Side chains at an antibody interface with a bacterial four helix bundle protein

The surface this antibody Fv covered, on a bacterial four helix bundle protein, was made of two helical stretches and a short loop. One helix presented lysines and an arginine, the other a run of glutamates, and hydrophobic side chains lay among them.

The target sequence: MQDFTRLVIWQRSHLLTLNIYRISKKFPKVESMALTYQIGKAAYSIPTNIAGGCERKTTPQLKSFLNIAAGSAAELHYQLILFKDLLYLPRAISEELIQEILEIKK

The starting heavy and light chains: VH: QITLKESGPTLVKPTQTLTLTCTFSGFSLDTFFVSISWIRQPPGKALEWLALIDRNDQKHNNPSLKSRLTVTKDTSKNQVVLTMTNMDPVDTATYYCARMDLLEDDFYWGQGTLVTVSS VL: DIQMTQSPSSLSTSVGDRVTITCRASQGINIFLAWYQQKPGKAPKLLIYEASSLQSGVASRFSGSGSGTDFTFTISSLQPEDVATYFCQQNSEPQLTFGQGTKLEIK

Predicted complex (target, then binder):
Amino acid sequence: MQDFTRLVIWQRSHLLTLNIYRISKKFPKVESMALTYQIGKAAYSIPTNIAGGCERKTTPQLKSFLNIAAGSAAELHYQLILFKDLLYLPRAISEELIQEILEIKK
Amino acid sequence: QITLKESGPTLVKPTQTLTLTCTFSGFSLDTFFVSISWIRQPPGKALEWLALIDRNDQKHNNPSLKSRLTVTKDTSKNQVVLTMTNMDPVDTATYYCARMDLLEDDFYWGQGTLVTVSS
Amino acid sequence: DIQMTQSPSSLSTSVGDRVTITCRASQGINIFLAWYQQKPGKAPKLLIYEASSLQSGVASRFSGSGSGTDFTFTISSLQPEDVATYFCQQNSEPQLTFGQGTKLEIK
Repeated sequence: MQDFTRLVIWQRSHLLTLNIYRISKKFPKVESMALTYQIGKAAYSIPTNIAGGCERKTTPQLKSFLNIAAGSAAELHYQLILFKDLLYLPRAISEELIQEILEIKK
Repeated sequence: QITLKESGPTLVKPTQTLTLTCTFSGFSLDTFFVSISWIRQPPGKALEWLALIDRNDQKHNNPSLKSRLTVTKDTSKNQVVLTMTNMDPVDTATYYCARMDLLEDDFYWGQGTLVTVSS
Repeated sequence: DIQMTQSPSSLSTSVGDRVTITCRASQGINIFLAWYQQKPGKAPKLLIYEASSLQSGVASRFSGSGSGTDFTFTISSLQPEDVATYFCQQNSEPQLTFGQGTKLEIK
């Protein structure tokens, strides 16, 4: 059983999740609730599934959790591209978050 | 709490290279959405953005001055350095470094340093 | 890059008067615009962020409005201490750009 808090990929994805929740306050108010729910869920799912995988005893079970985390990272990546193209965030914010997702996928 | 201070020469001769140091405290440049910009203001004129550097060591220079500008950082010393080559009297200005935090909308400016380019 | 066009370039008016300054962006910047006050010999001071949000500790007579390309800054009742240069700044793009400034004076 691994201590997931010592894993670099968990630490980075946790910080990414915190930053996603922090930027949600910048969304246009008319869309704030739906956007916050969708992007927050995608972001938090990444470290959640990494942590869940660390409690598994078998490699197939661990890999299943990591596949779910990777899917959530791809979903978040798209949502940030969309928000960048819609000008919902300053471009520097969107690009910095996208760069971090790319590093986490590696 | 957050402070920034520009240091370097106040008088530079034409064609010389200007080197300015921004020393900061109260934050880390390894913070998401935070960057340090260099901005200048000629006497009585508008502000002109020069360059920035962020946590990912991403650098952006004003295209009209690109070949003259270099920005580097030393996060262990809390310093950002601007180098501007081939100074001319038209470059006489007050030079500021500023911390830009786009998440918290905190825009902190140093007090500025006047650099005069004259023979 | 995004050009910020500010008007007027200078304004002379009386204490108690309403002051209005405008900025226009060369392309859409949503609400990512700030307003600054700068007094002689001092660094700029942030008054308004995200087009209309008042910075902590800033007097309520200052306000901002607009989105997209057209933005307005207002002082509802001019006070003697408001003599300064005011300018807008966009931060939609990382290459920051500034309005030319409006020099505000009292008659």

Every structure and binding outcome here came from computation, not experiment. Numbering is sequential along each chain; antibody residues are marked heavy or light, and unmarked ones are the target's. Each round was compared with the parent sequence, the best design up to that point, and only improvements were carried forward.

Round 1 made two replacements in CDR-H3, heavy L102→D and L103→R. The first leucine had touched I93 and formed a backbone hydrogen bond with K26, while the second lay against R22 and I23. The variant scored below the parent sequence and could not be placed reliably on the target. Charges may have suited this partly hydrophobic patch poorly.

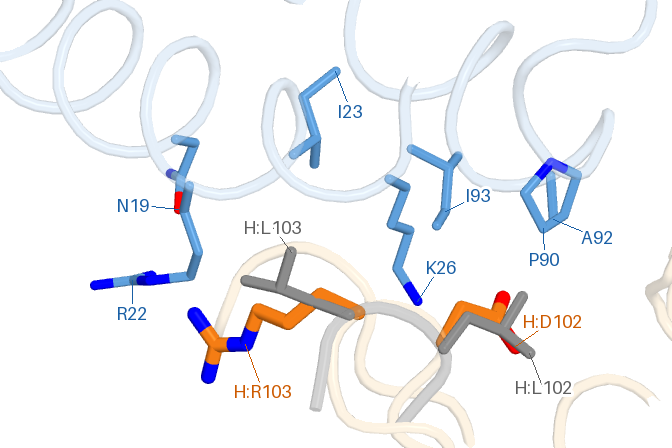
Heavy L102→D and L103→R, with old side chains in gray, new ones in orange and target residues, including I23, K26 and I93, in blue. Each close-up shows one of several predicted models, with close polar atoms joined by dashes; the text follows the consensus of the predictions, so the two can differ.

Round 2 tried heavy F33→Y in CDR-H1, where phenylalanine nestled among N19, I23, I93, E96 and L97. Predicted affinity decreased. Tyrosine kept a backbone hydrogen bond to E96 but lost the packing, suggesting that the largely hydrophobic pocket could not accommodate an added hydroxyl.

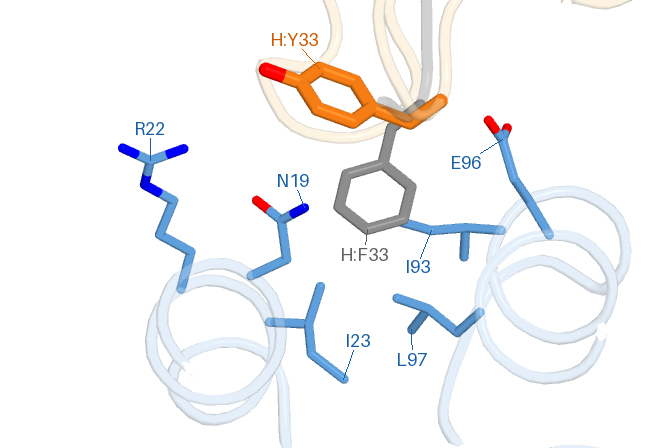
Heavy F33→Y beside N19, I23, I93, E96 and L97.

In round 3, light F32→I replaced a CDR-L1 ring that rested on the target loop at Y88, L89 and P90. The replacement was predicted to be neutral. Isoleucine held L89 and P90 but not Y88, a loss perhaps offset by new heavy chain contacts with R22, P90 and L97.

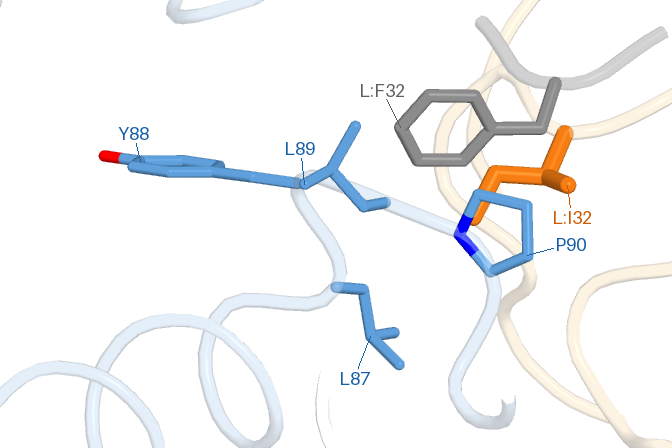
Light F32→I with Y88, L89 and P90.

Round 4 paired heavy T31→E in CDR-H1 with heavy H60→L in CDR-H2. The threonine had only grazed E96, and the histidine had no lasting contact. Predicted binding was essentially unchanged, probably because neither new side chain engaged the target.

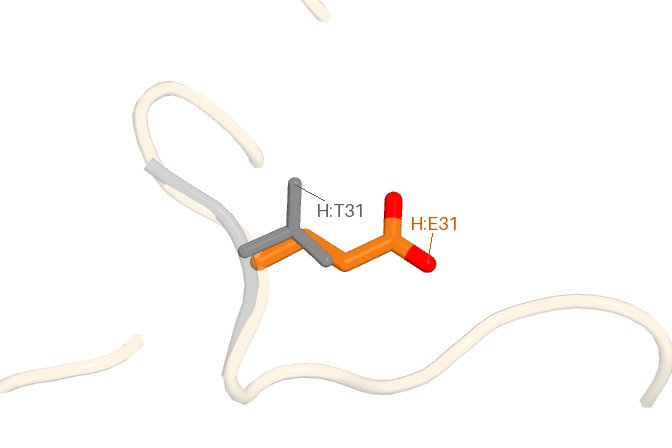
Heavy T31→E, with no target residue near enough to draw.

Round 5 combined heavy F32→W in CDR-H1 with light Q95→E in CDR-L3. The phenylalanine had touched L15, N19, E96 and E100; the glutamine had no regular partner. Predicted affinity increased, and this became the parent sequence. Tryptophan kept those contacts and also reached L97, while the glutamate made no consistent contact. The larger ring seemed the likelier cause, though this round alone could not separate the two.

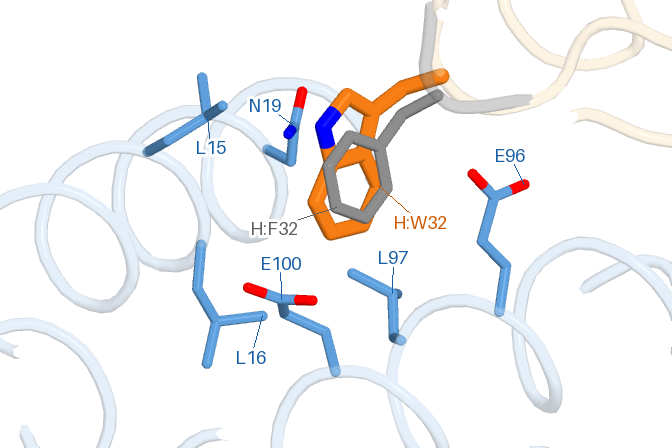
Heavy F32→W among L15, N19, E96, L97 and E100.

Round 6 introduced heavy F33→R, exchanging the ring that sat against I23, I93 and L97. Predicted binding was far weaker, and no dependable bound arrangement emerged. Burying a charge among those hydrophobic residues would probably be costly.

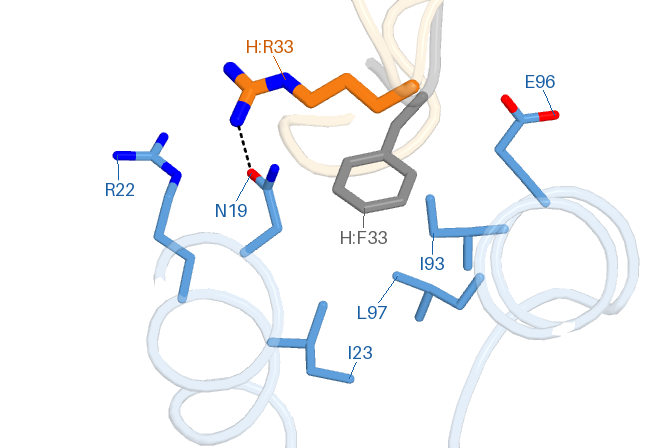
Heavy F33→R near R22, I23, I93 and L97.

Round 7 brought heavy R55→K in CDR-H2 and light S92→L in CDR-L3. The arginine had formed a salt bridge with E96, and the serine a backbone-to-backbone hydrogen bond with R91. The pair scored above the parent sequence and was carried forward. Both interactions survived, the leucine added packing against L87, and heavy L102 and L103 picked up P90 and K26, respectively. Extra nonpolar contact may explain the gain, but neither replacement was tested alone.

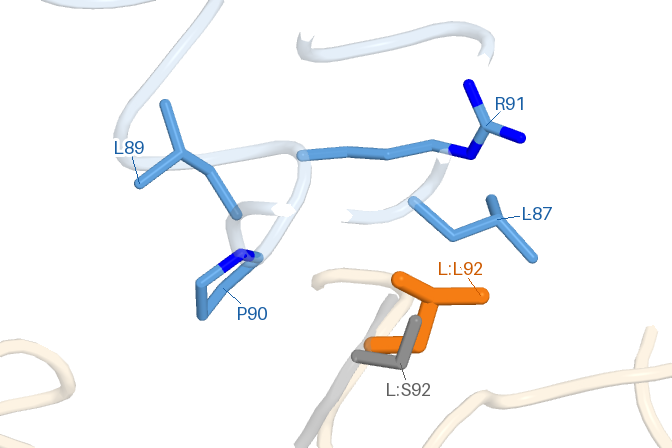
Light S92→L alongside L87, L89, P90 and R91.

Round 8 tested heavy L103→Y with light E93→T. The leucine had lain across R22, I23, K25 and K26, and the glutamate had a salt bridge with R91. Together they were predicted to be deleterious. Tyrosine gained a backbone hydrogen bond to K26 but left K25, which also lost its salt bridge with heavy E104. Threonine still touched R91, whose charge now paired with light E95. Either rearrangement could have been responsible.

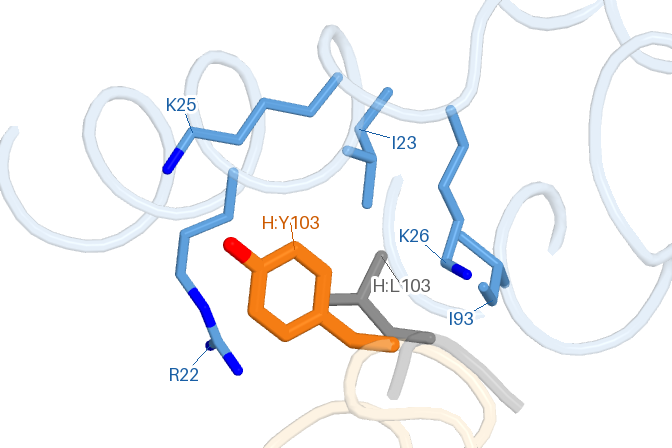
Heavy L103→Y with R22, I23, K25 and K26.

In round 9, heavy L102→V and L103→F replaced the leucines covering P90, I93 and the helix from R22 to K26. Predicted affinity fell. Valine retained only I93, losing P90 and the backbone bond to K26. Phenylalanine made its own backbone bond to K26 and reached I93, but both it and heavy E104 lost K25. The pair may have distributed its bulk less well.

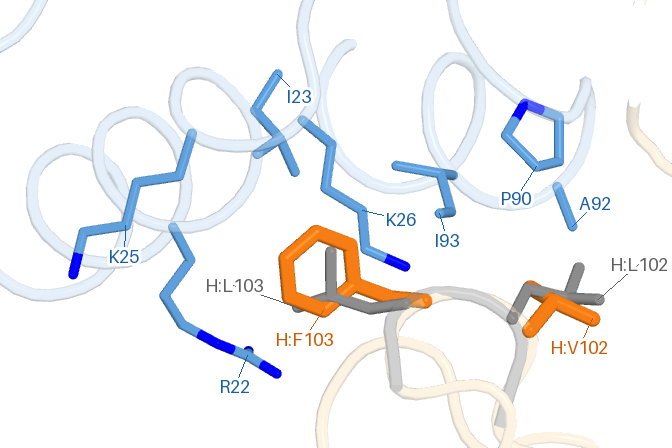
Heavy L102→V and L103→F near K25, K26, P90 and I93.

Round 10 made light E93→K and P94→W. The glutamate had paired with R91, while the proline only brushed R91 and A92. Predicted binding was weaker. Tryptophan met A92 and hydrogen bonded to the target's E95, but lysine found no partner. Trading a salt bridge for a positive charge near R91 plausibly outweighed those additions.

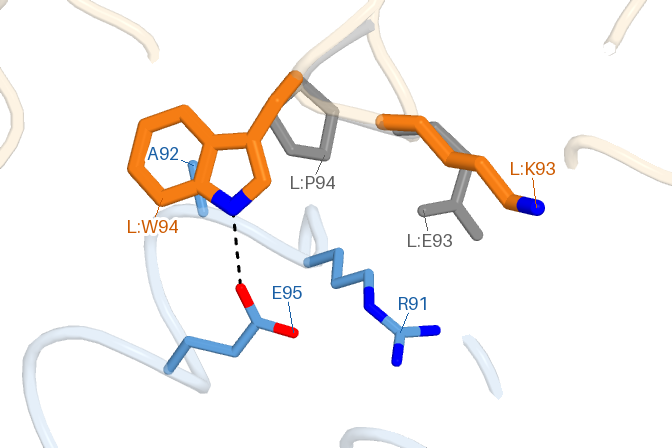
Light E93→K and P94→W with the target's R91, A92 and E95.

Round 11 changed only heavy E104→M, removing a CDR-H3 glutamate that formed salt bridges with R22 and K25. This scored below the parent sequence. Methionine made no lasting contact, and the neighboring leucines lost P90 and K25, so the acid probably helped hold the loop against the basic helix.

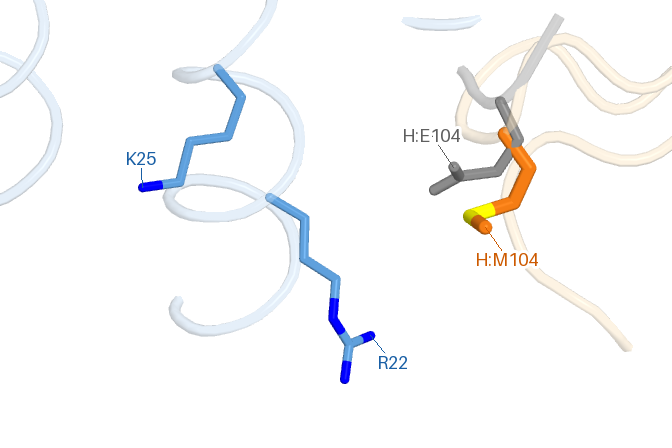
Heavy E104→M beside R22 and K25.

Round 12 joined heavy L102→Y to heavy E104→R, altering the leucine on P90 and I93 and the same bridging glutamate. The variant scored about level with the parent sequence. Arginine lost the salt bridges, whereas tyrosine kept the leucine's contacts and added A92. The larger ring may have compensated for the missing acid.

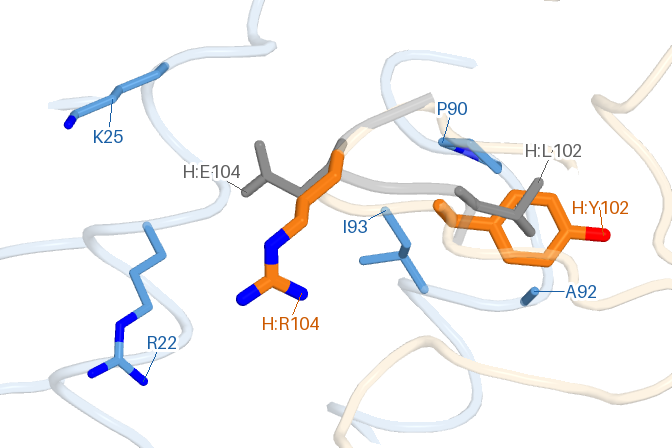
Heavy L102→Y and E104→R with R22, K25, P90, A92 and I93.

With heavy F33→N, round 13 put a small polar residue where the ring had met I23, I93 and L97. Predicted affinity decreased sharply. Asparagine had no consistent contact, heavy W32 lost E100, and heavy K55 lost E96. Leaving the pocket empty apparently loosened its surroundings too.

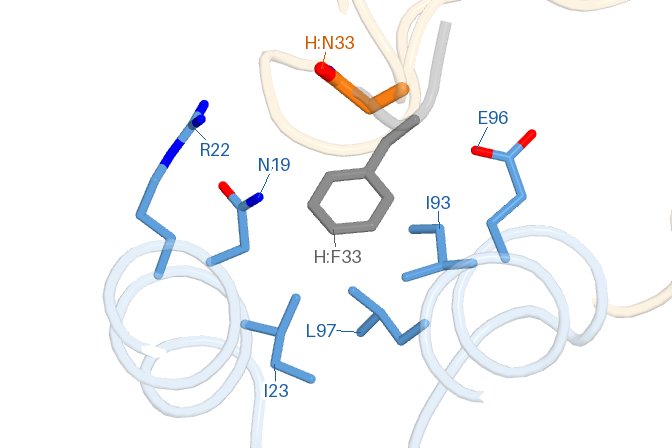
Heavy F33→N near I23, I93, E96 and L97.

Round 14 was the reversal heavy W32→F, where tryptophan had spanned L15, N19, E96, L97 and E100. It was predicted to be deleterious. Phenylalanine fell short of L97, and the salt bridge from heavy K55 to E96 disappeared. This isolated a benefit of tryptophan, likely owed to its greater reach.

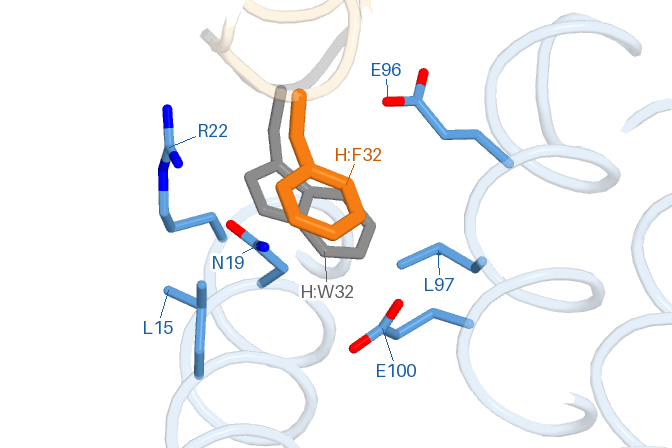
Heavy W32→F among L15, N19, E96, L97 and E100.

Round 15 tried heavy L102→W, at the leucine touching P90 and I93. Predicted binding was stronger, and the variant became the parent sequence. Tryptophan kept I93 and the backbone bond to K26 while exchanging P90 for A92. Elsewhere, heavy Q58 gained a hydrogen bond to the target's E95, and light E95 a salt bridge with R91. A broad ring may have seated both chains better against this helix.

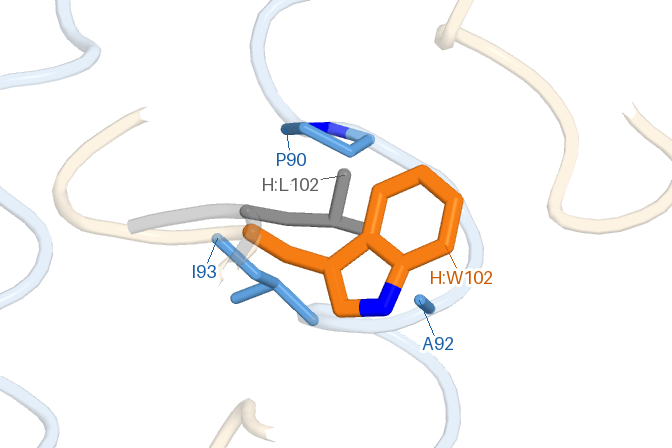
Heavy L102→W beside P90, A92 and I93.

Round 16 combined heavy W32→L and F33→R, replacing rings that together covered N19, I23, I93, E96, L97 and E100. The result scored far below the parent sequence. Leucine touched only E100. Arginine touched I93 and hydrogen bonded to N19 and, by its backbone, E96, but sat close to the positive R22. Lost packing and charge repulsion probably both contributed.

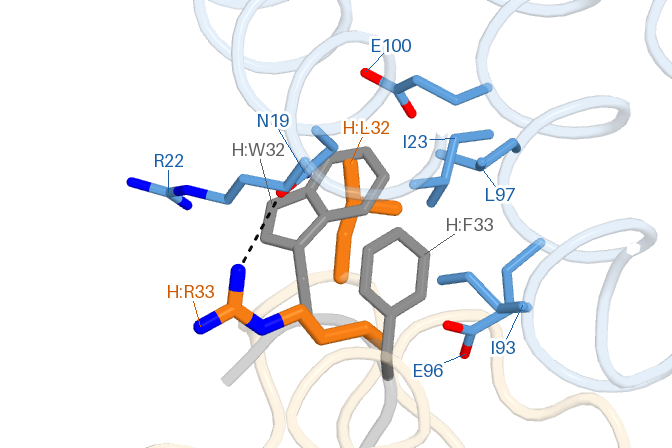
Heavy W32→L and F33→R with N19, R22, I93, E96 and E100.

Round 17 made heavy H60→L and light P94→A. The histidine had skimmed the target's R91 and E95, and the proline had rested on R91. Predicted affinity stayed about the same. Neither new residue engaged the target, and the bonds from heavy Q58 and light E95 were lost, suggesting that these peripheral contacts mattered little.

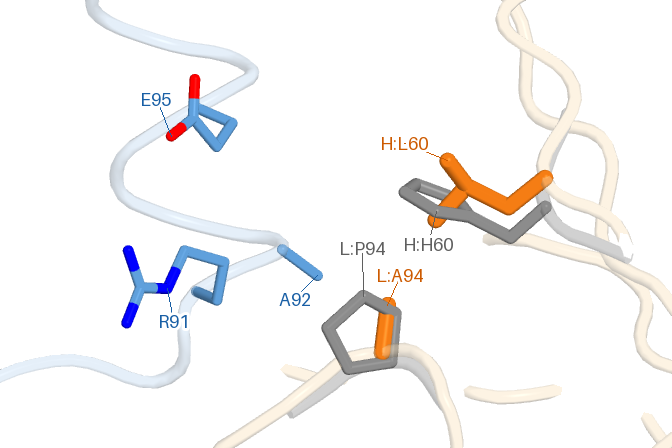
Heavy H60→L and light P94→A near the target's R91, A92 and E95.

Round 18 applied light P94→I to that same proline against R91. It was predicted to be neutral. Isoleucine touched R91 and A92, while the heavy Q58 and light E95 bonds again disappeared. The position appeared tolerant of different nonpolar side chains.

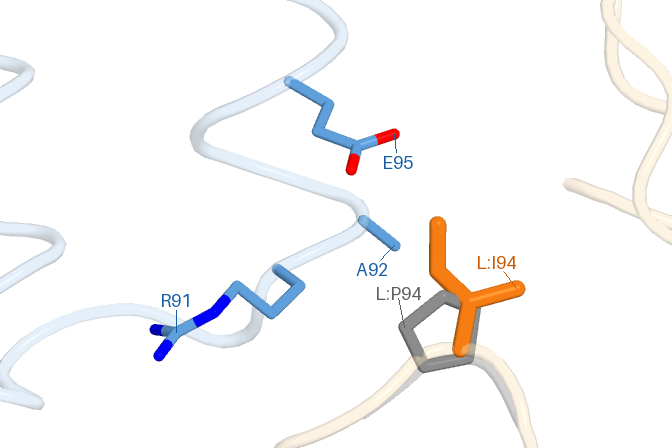
Light P94→I with the target's R91, A92 and E95.

The best design came from round 15 and scored far above the start, with a confidently predicted interface. It carried heavy F32→W, R55→K and L102→W, plus light S92→L and Q95→E.

Its sequence: VH: QITLKESGPTLVKPTQTLTLTCTFSGFSLDTWFVSISWIRQPPGKALEWLALIDKNDQKHNNPSLKSRLTVTKDTSKNQVVLTMTNMDPVDTATYYCARMDWLEDDFYWGQGTLVTVSS VL: DIQMTQSPSSLSTSVGDRVTITCRASQGINIFLAWYQQKPGKAPKLLIYEASSLQSGVASRFSGSGSGTDFTFTISSLQPEDVATYFCQQNLEPELTFGQGTKLEIK

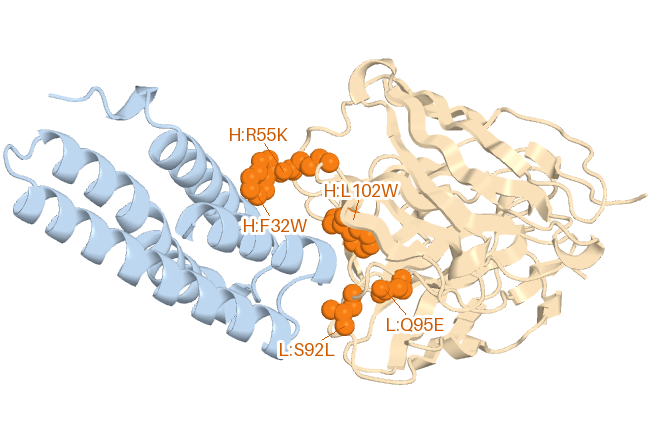
The whole final complex, with the target pale blue, the antibody pale orange and side chains that differ from the start as orange spheres.

Against this target, the predictions favored an aromatic core: phenylalanine at heavy 33, between I23, I93 and L97, with tryptophans at heavy 32 and 102. Around it they favored complementary charges, most clearly an acid at heavy 104 facing K25. The best model also paired heavy D105 and light E50 with K26, light E93 with R91, and heavy K55 with E96. Leucines at heavy 103 and light 92 appeared suitable, though, like heavy K55 and light E93, they were judged only through paired replacements.

Heavy 31 and 60 and light 32 and 94 allowed some variation. The predictions argued against a smaller ring at heavy 32, against charging heavy 102 and 103 together, against removing the acids facing K25 or R91 without compensation, and most strongly against a polar or charged side chain at heavy 33.